# Designing a nanobody against a Streptomyces acyl carrier protein

The target is an acyl carrier protein from Streptomyces: MSTNLERVRKVLAGHCELPPQGIDAQTSLVALDLDSLTMMEIGFGLEREFRTSVDDDALSDVTTVGDLVRIVESCLSPG

The starting nanobody, numbered sequentially like the target, is: QVQLQESGGGLVQPGGSLRLSCAASGTITDDDAMGWYRQAPGKERELVASIRRGGRLNYAESVEGRFTISRDNVKNTLYLQMNSLKPEDTAMYYCRDFYYGSWGQGTQVTVSS

Co-folded model of the target and the binder:
Amino acid sequence: MSTNLERVRKVLAGHCELPPQGIDAQTSLVALDLDSLTMMEIGFGLEREFRTSVDDDALSDVTTVGDLVRIVESCLSPG
Amino acid sequence: QVQLQESGGGLVQPGGSLRLSCAASGTITDDDAMGWYRQAPGKERELVASIRRGGRLNYAESVEGRFTISRDNVKNTLYLQMNSLKPEDTAMYYCRDFYYGSWGQGTQVTVSS
Repeated sequence: MSTNLERVRKVLAGHCELPPQGIDAQTSLVALDLDSLTMMEIGFGLEREFRTSVDDDALSDVTTVGDLVRIVESCLSPG
Repeated sequence: QVQLQESGGGLVQPGGSLRLSCAASGTITDDDAMGWYRQAPGKERELVASIRRGGRLNYAESVEGRFTISRDNVKNTLYLQMNSLKPEDTAMYYCRDFYYGSWGQGTQVTVSS
């Protein structure tokens, strides 16, 4: 399993406690109880995992794990 | 997981200098983001300095101009050079890897006359 969701989950697991039932694209970031510092740290981890730059402003608008995946995927596309 | 080990802390007089080291068990590259945090007694842990992908550096305002973060990818070691130390810099200093989310065990820095 090497989907972008799985790769995002791996980074999240290093920065917060994940629910025992796991996470999916609909999982709320509010439910993970993440503060702004932790979100910044997750952004840095995502940059390393995906070897791309992640816009800090884009991270301020996310509400679900799927939103994180979409932001990362948009950073991987040329243009 | 990466294992992180801090060292270089100690007791120093105001105006003095210390260099903290954070040895990592794995390979560090220019793609890795890492940082130094500190926690003073009774306070929240705060980010002091970070180095991220592409070598971009960030510092807390309270330490800017006095502290320098750097890394040595041959030695897999992150450094924090601390100059012009003040009593307010007294804290336990922690290294963190932002990819795994790993923390070191901490090294105590005490600035007192």

All structures and outcomes here come from computation, and none has been confirmed by experiment.

## The nanobody's three binding loops

What happens with valine in place of the nanobody's Asp31, in CDR1, and histidine in place of Arg52, in CDR2? The starting design has no reliable placement on the target, so neither old residue has a known partner. This candidate is predicted to bind more weakly. Its own placement is also uncertain, leaving no contacts to explain the result. The starting design remains the template, the best design so far, on which the next candidate is built.

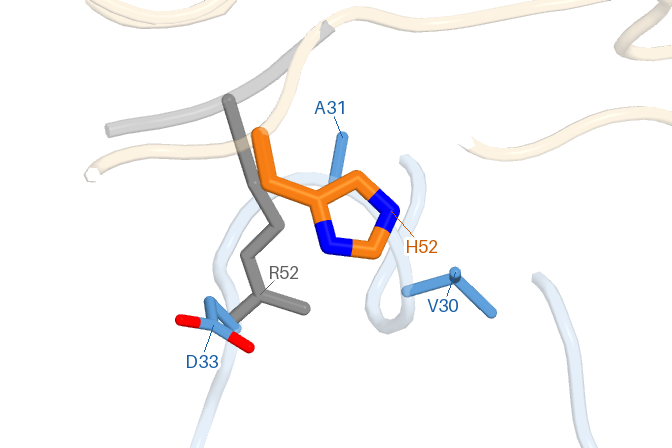
Histidine (orange) in place of Arg52 (gray), with target Val30, Ala31 and Asp33 (blue) and the old binder laid onto the new pose. Only one of the repeated predictions is pictured each time, with dashes for its possible hydrogen bonds; the text follows the consensus of the predictions, so the two can differ.

What about lysines in place of Arg52 and Arg53, along with threonine in place of Arg96 and isoleucine in place of Phe98 in CDR3? The modelled interface deteriorates. No dependable pose emerges, and the four effects cannot be separated.

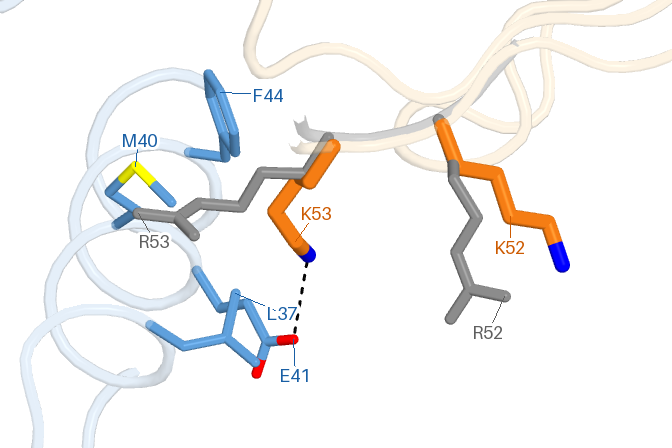
Lysines in place of Arg52 and Arg53, with target Leu37, Met40, Glu41 and Phe44 and the old binder overlaid on the new pose.

How does tryptophan in place of Tyr99, a larger aromatic in CDR3, fare? It is predicted to weaken binding. The added bulk or the missing hydroxyl could be responsible, but the structure is too uncertain to say.

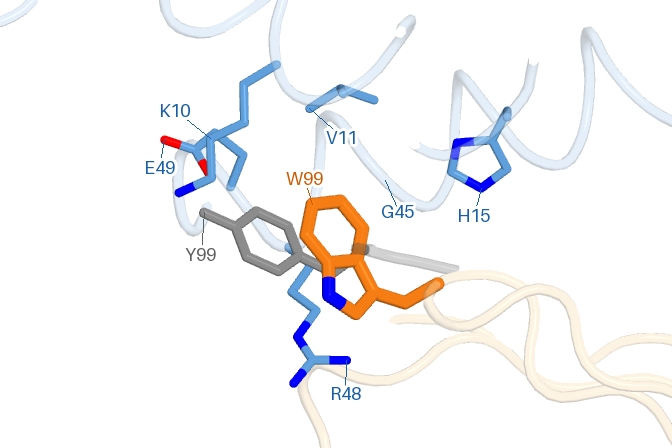
Tryptophan in place of Tyr99, with target Lys10, Val11, Arg48 and Glu49.

Does a small polar side chain suit CDR2, with serine in place of Arg52? The candidate is predicted to bind worse, and its position stays unresolved. Since this is the only change, arginine's length or charge may be useful here.

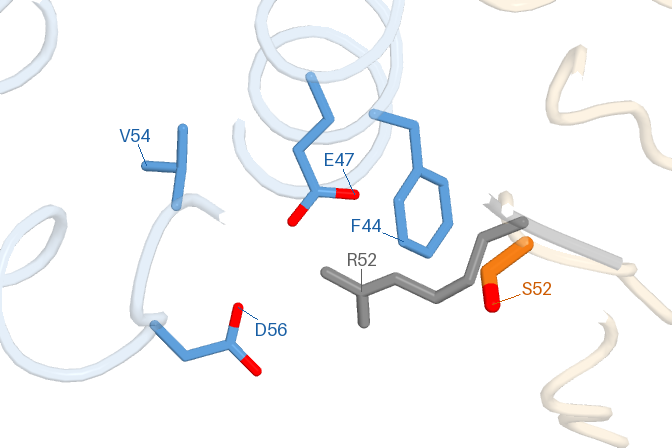
Serine in place of Arg52, with target Phe44, Glu47, Val54 and Asp56.

And lysine in place of Arg52, which keeps the charge and most of the length? Predicted binding is weaker. There are no trustworthy contacts to inspect, but the result suggests that positive charge alone cannot stand in for arginine's flat, branched guanidinium group.

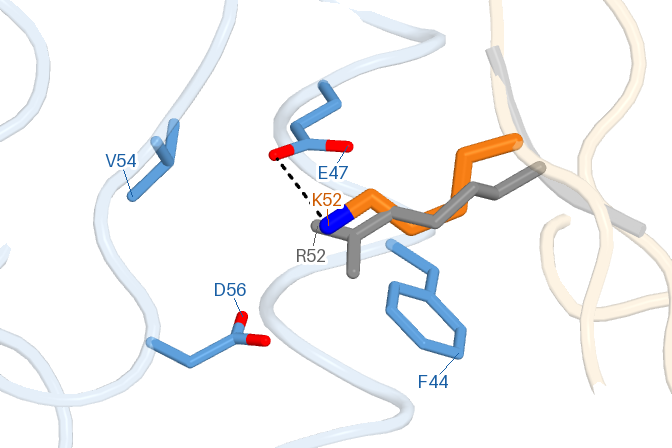
Lysine in place of Arg52, with target Phe44, Glu47, Val54 and Asp56.

What if all three loops change, with proline in place of Asp31, isoleucine in place of Arg52, histidine in place of Phe98 and glycine in place of Tyr99? The combination is predicted to bind worse. It finds no settled position, and no single replacement can be blamed.

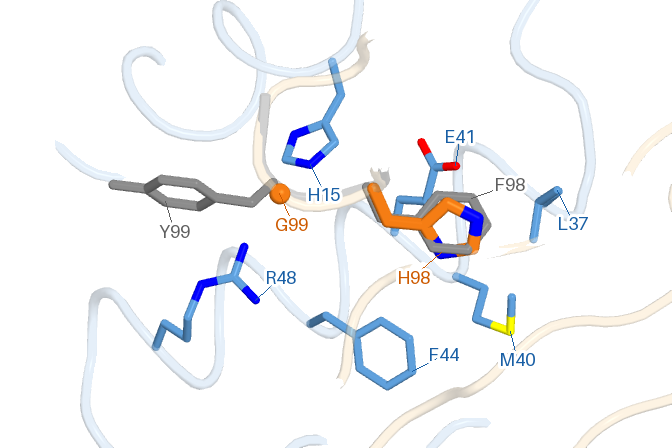
Histidine in place of Phe98 and glycine in place of Tyr99, with target His15, Glu41, Phe44 and Arg48 and the old binder overlaid on the new pose.

How about asparagine in place of Ala33, in CDR1, and valine in place of Arg52? Together they are predicted to weaken binding. The pose remains doubtful, and although the result fits the other losses of Arg52, the asparagine may contribute too.

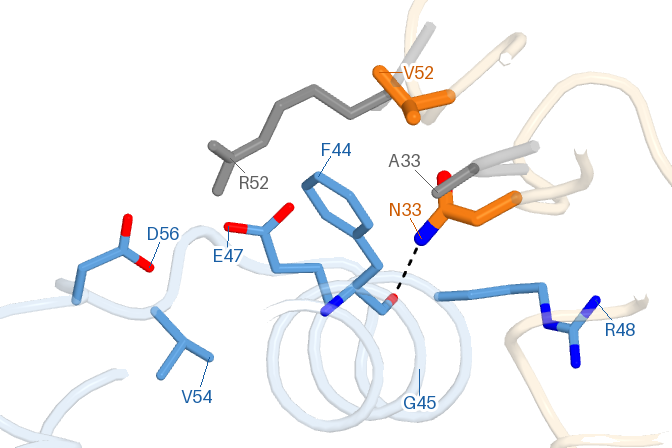
Valine in place of Arg52 and asparagine in place of Ala33, with target Phe44, Glu47, Arg48 and Asp56.

What comes of serine in place of Ala33 and tyrosine in place of Arg96? The modelled interface deteriorates, with no reliable contacts to show why. The starting design is still the template.

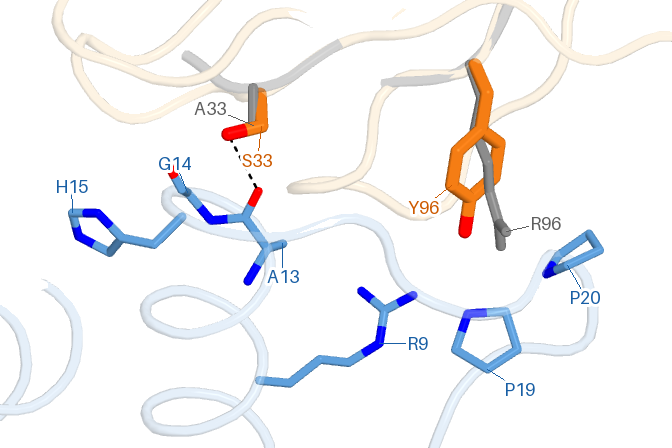
Tyrosine in place of Arg96 and serine in place of Ala33, with target Arg9, Gly14, His15 and Pro19 and the old binder overlaid on the new pose.

What does proline in place of Ser50 do at the base of CDR2? This candidate is predicted to bind more tightly and becomes the template. The nanobody now takes a well-defined position, with Pro50 resting against Phe44 on a target helix. Proline's nonpolar ring probably suits that aromatic side chain better than serine's hydroxyl, and its restricted backbone may also steady the loop.

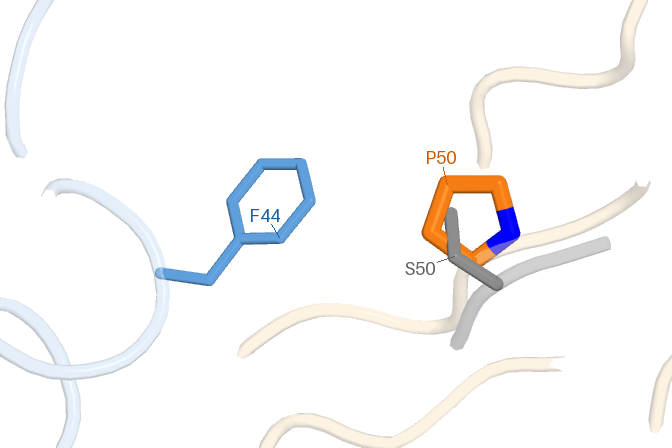
Proline in place of Ser50, with target Phe44.

## Opposite the target's charged residues

What follows from tyrosine in place of Asp32, a CDR1 residue that forms a salt bridge with target Arg48? The candidate is predicted to bind more weakly and is set aside. Its placement becomes uncertain. An aromatic ring can stack against arginine, but here the negative charge seems to be the better partner.

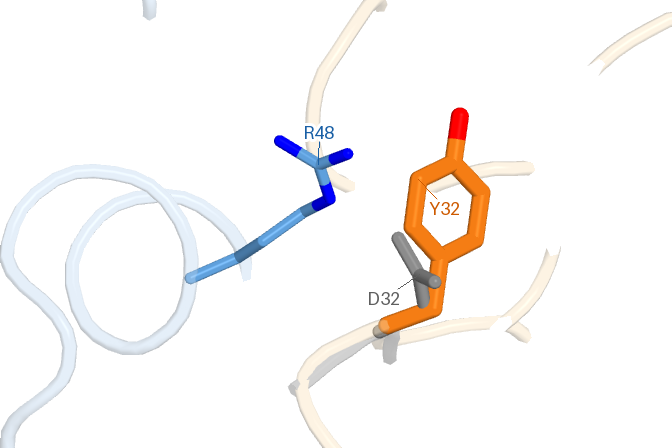
Tyrosine in place of Asp32, with target Arg48.

How does the template respond to proline in place of Arg52? The arginine lies against target Phe44, forms salt bridges with target Glu47 and Asp56, and hydrogen-bonds to the backbone of target Val54. The modelled interface deteriorates sharply, and the defined pose is lost. Arginine probably suits this spot because it can cover a ring while reaching several oxygen atoms. Proline lacks that reach and charge, and the same reasoning could explain why even lysine falls short in the starting design.

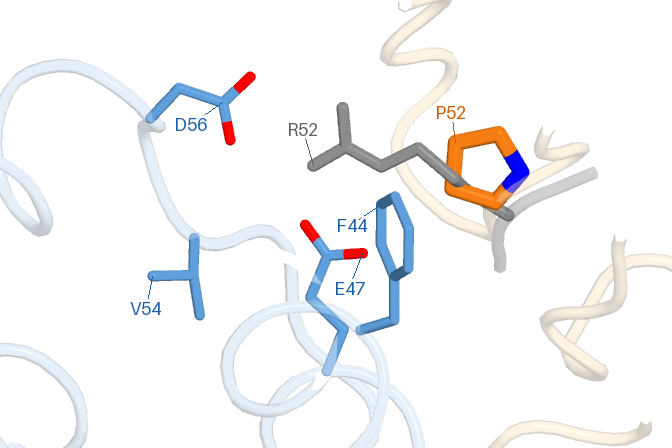
Proline in place of Arg52, with target Phe44, Glu47, Val54 and Asp56.

What about glutamate in place of Tyr99? The tyrosine hydrogen-bonds to target Lys10 and Glu49 and nestles against target Val11, Arg48 and Glu49. The replacement is predicted to weaken binding greatly, and the nanobody can no longer be placed reliably. Glutamate might attract the target's lysine and arginine, but losing the ring and bringing a negative charge near target Glu49 likely cost more.

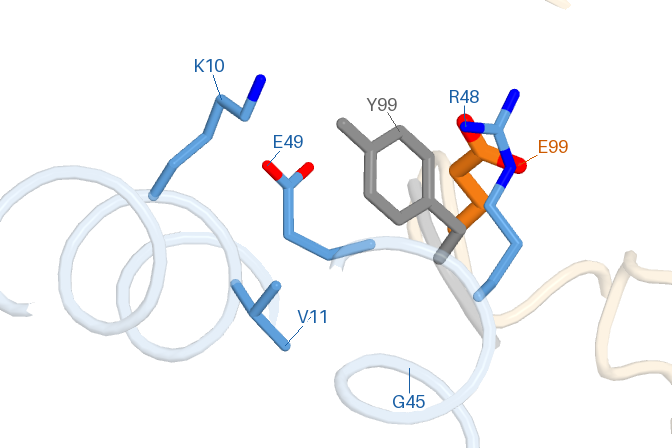
Glutamate in place of Tyr99, laid onto the earlier pose, with target Lys10, Val11, Arg48 and Glu49.

## CDR3 and its neighbouring loops

Does one added hydroxyl matter, with tyrosine in place of Phe98? The phenylalanine sits against target Glu41 and Phe44, while a backbone hydrogen bond links it to target His15. The candidate is predicted to bind far better and becomes the template, carrying Pro50 and Tyr98. The tyrosine keeps those contacts and also leans on target His15. A slightly longer, more polar side chain may fit this partly polar surface better, though the modest change in contacts does not fully explain so large a gain.

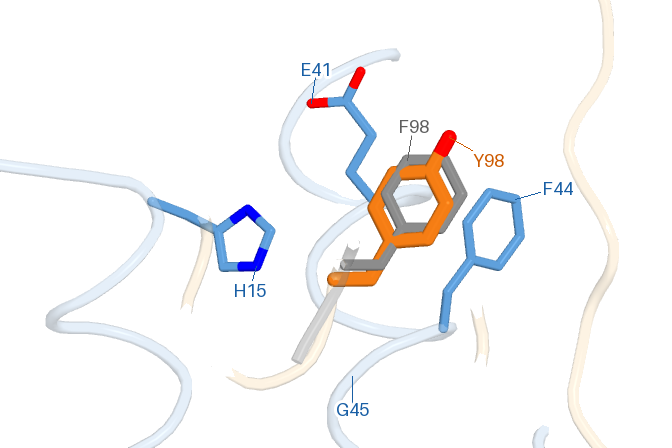
Tyrosine in place of Phe98, with target His15, Glu41, Phe44 and Gly45.

What happens with serine in place of Pro50, threonine in place of Leu57, serine in place of Asn58 and phenylalanine in place of Tyr98? Pro50 touches target Phe44, Tyr98 touches target His15, Glu41 and Phe44, and the other two, both in CDR2, have no consistent partner. Predicted binding is much weaker, and the pose turns uncertain. Undoing both earlier gains is the likely cause, although the effects at positions 57 and 58 are not isolated.

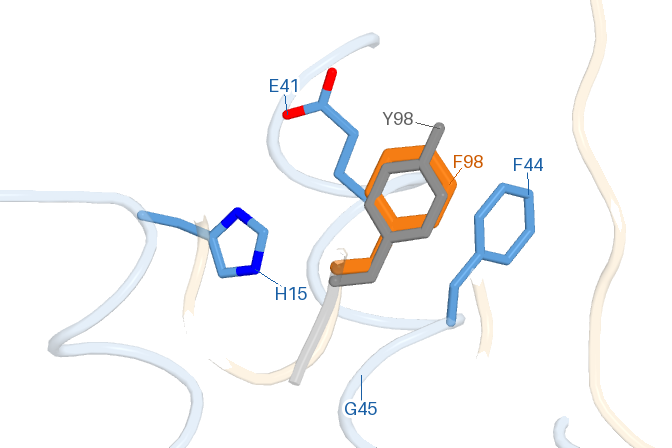
Phenylalanine in place of Tyr98, with target His15, Glu41, Phe44 and Gly45.

How does a candidate fare with asparagine in place of Asp32, lysine in place of Arg56, glycine in place of Tyr99 and leucine in place of Gly101? Asp32 and Arg56 form salt bridges with target Arg48 and Glu47, respectively. Tyr99 sits among target Lys10, Val11, Arg48 and Glu49, while Gly101 just grazes target Gly14 and His15.

It is predicted to bind far worse and has no dependable placement. Losing the tyrosine ring and the aspartate's charge would fit the earlier single replacements, but the lysine and the bulkier leucine may add to the damage.

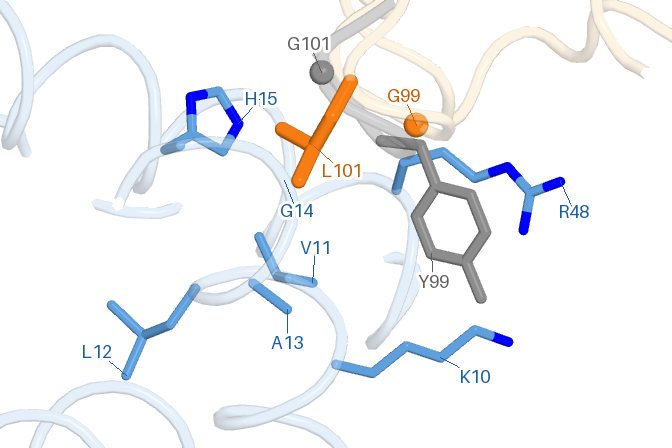
Glycine in place of Tyr99 and leucine in place of Gly101, laid onto the earlier pose, with target Lys10, Val11, Gly14, His15 and Arg48.

What about threonine in place of Leu57, aspartate in place of Asn58, phenylalanine in place of Arg96 and tryptophan in place of Tyr100? Arg96 hydrogen-bonds to target His15 and forms a salt bridge with target Glu41. Tyr100 only brushes target Gly14, and the other two make no lasting contact.

The modelled interface improves, and all four replacements enter the template. Phe96 lies against target His15 and Glu41, while Tyr98 stops leaning on that histidine but keeps the backbone hydrogen bond. Trp100 still only skims target Gly14, and Thr57 and Asp58 gain no partners. A ring at position 96 may serve better than polar bonds that must compete with water, but the gain can only be credited to the group.

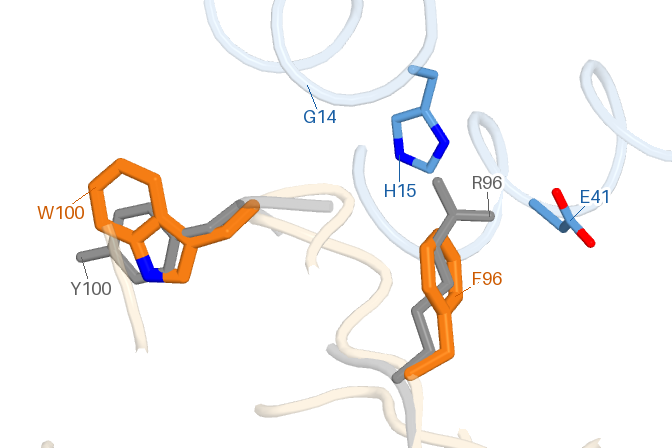
Phenylalanine in place of Arg96 and tryptophan in place of Tyr100, with target Gly14, His15 and Glu41.

What results from leucine in place of Arg53, lysine in place of Arg56, glutamate in place of Tyr98 and isoleucine in place of Tyr99? Arg53 rests on target Glu47 and Arg51 and hydrogen-bonds to the latter's backbone, while Arg56 pairs with target Glu47. Tyr98 engages target His15, Glu41 and Phe44, and Tyr99 keeps its place between target Lys10 and Glu49.

The set is predicted to weaken binding severely, so the template stands. No clear pose survives. Removing two adjacent aromatic rings is a plausible cause, though the arginines' contacts may matter as well.

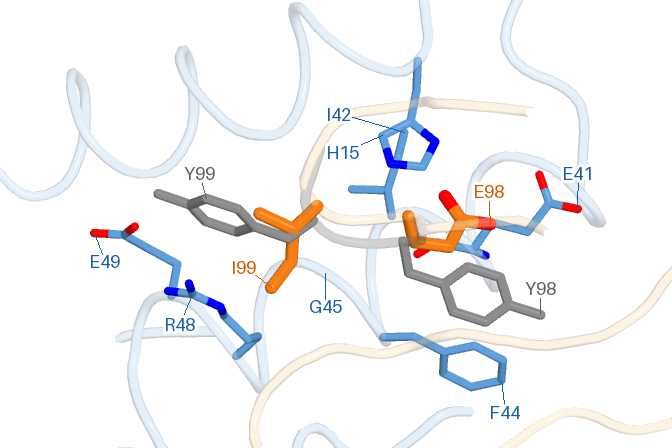
Glutamate in place of Tyr98 and isoleucine in place of Tyr99, laid onto the earlier pose, with target His15, Glu41, Phe44, Arg48 and Glu49.

## Around the target's Phe44

What do glycine in place of Ala33 and leucine in place of Met34 do in CDR1? The alanine touches target Phe44, and the methionine has no regular contact with the target. The candidate is predicted to bind more tightly and takes over as the template. Neither new residue consistently reaches the target, so the contacts do not explain the gain. A shift in loop shape or in the nanobody's internal packing is possible.

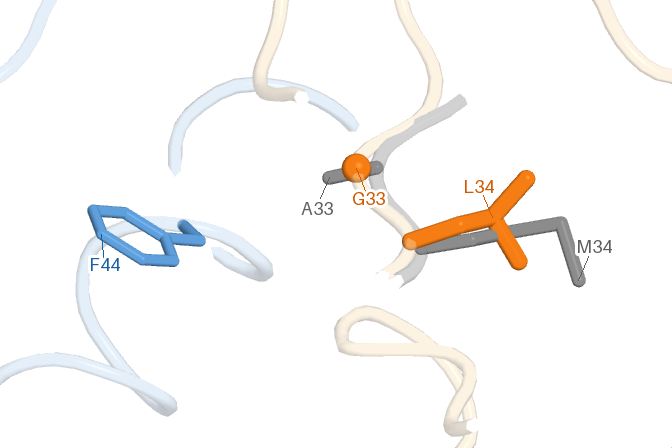
Glycine in place of Ala33 and leucine in place of Met34, with target Phe44.

How does serine in place of Arg52 fare in this much-altered template? The arginine still contacts target Phe44, Glu47, Asp56 and the backbone of target Val54. The candidate is predicted to bind far more weakly and is dropped. It adopts a different pose, in which Ser52 touches target Phe44 and hydrogen-bonds to target Asp56. The salt bridges and the backbone bond are gone, which suggests that a short, neutral side chain cannot hold this network together.

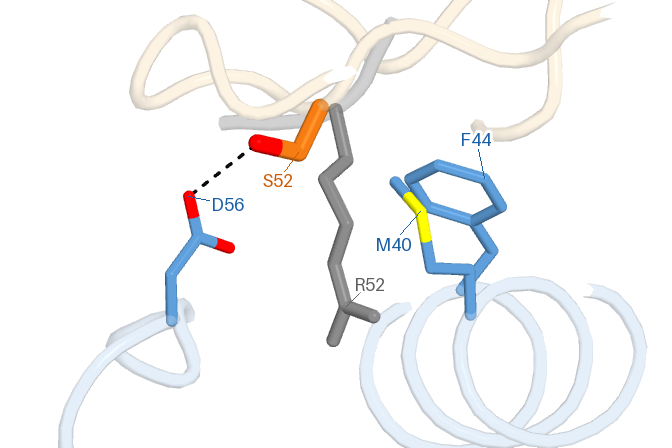
Serine in place of Arg52, with target Met40, Phe44 and Asp56 and the old binder overlaid on the new pose.

## The whole interface

The best design overall carries Gly33, Leu34, Pro50, Thr57, Asp58, Phe96, Tyr98 and Trp100. It is predicted to bind far better than the starting nanobody, and its interface is modelled with confidence.

Its sequence is: QVQLQESGGGLVQPGGSLRLSCAASGTITDDDGLGWYRQAPGKERELVAPIRRGGRTDYAESVEGRFTISRDNVKNTLYLQMNSLKPEDTAMYYCFDYYWGSWGQGTQVTVSS

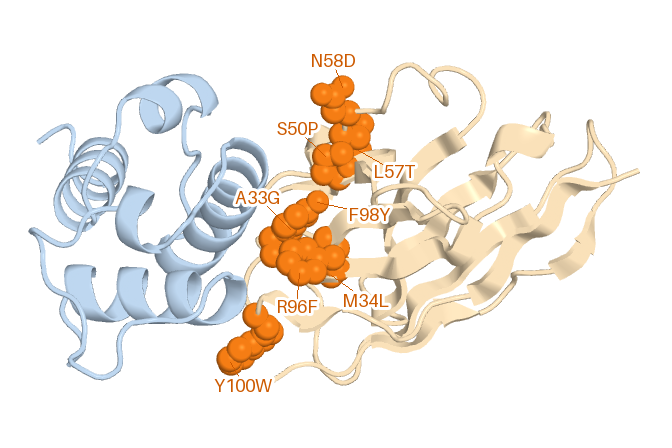
The final complex, with the target in pale blue, the binder in pale orange and the side chains that differ from the start as orange spheres.

The predictions favor a binder that covers target Phe44 and matches the charges around it. In CDR2, that means proline at position 50 against the ring and arginine at 52 reaching on to target Glu47, Asp56 and the Val54 backbone. The binder's Arg53 and Arg56 add contacts around target Glu47, though neither is tested alone. In CDR1, acidic side chains meet basic ones: Asp32 pairs with target Arg48, and Asp31 with target Arg51.

In CDR3, the predictions favor aromatic rings. Tyrosine does much better than phenylalanine at position 98, against target Glu41 and Phe44. Tyrosine also suits position 99, where it combines packing with hydrogen bonds to target Lys10 and Glu49. Phe96 covers target His15 and Glu41, although its support comes only from a grouped change, and the nanobody's framework Tyr37 hydrogen-bonds to the same glutamate. Positions 33, 34, 57, 58 and 100 end up with little or no target contact, and their individual worth is unknown.

The changes to avoid, as far as the predictions go, are replacing Arg52, even with lysine, trading Tyr99 for an acid or a larger ring, putting a neutral aromatic in place of Asp32, and undoing Pro50 and Tyr98.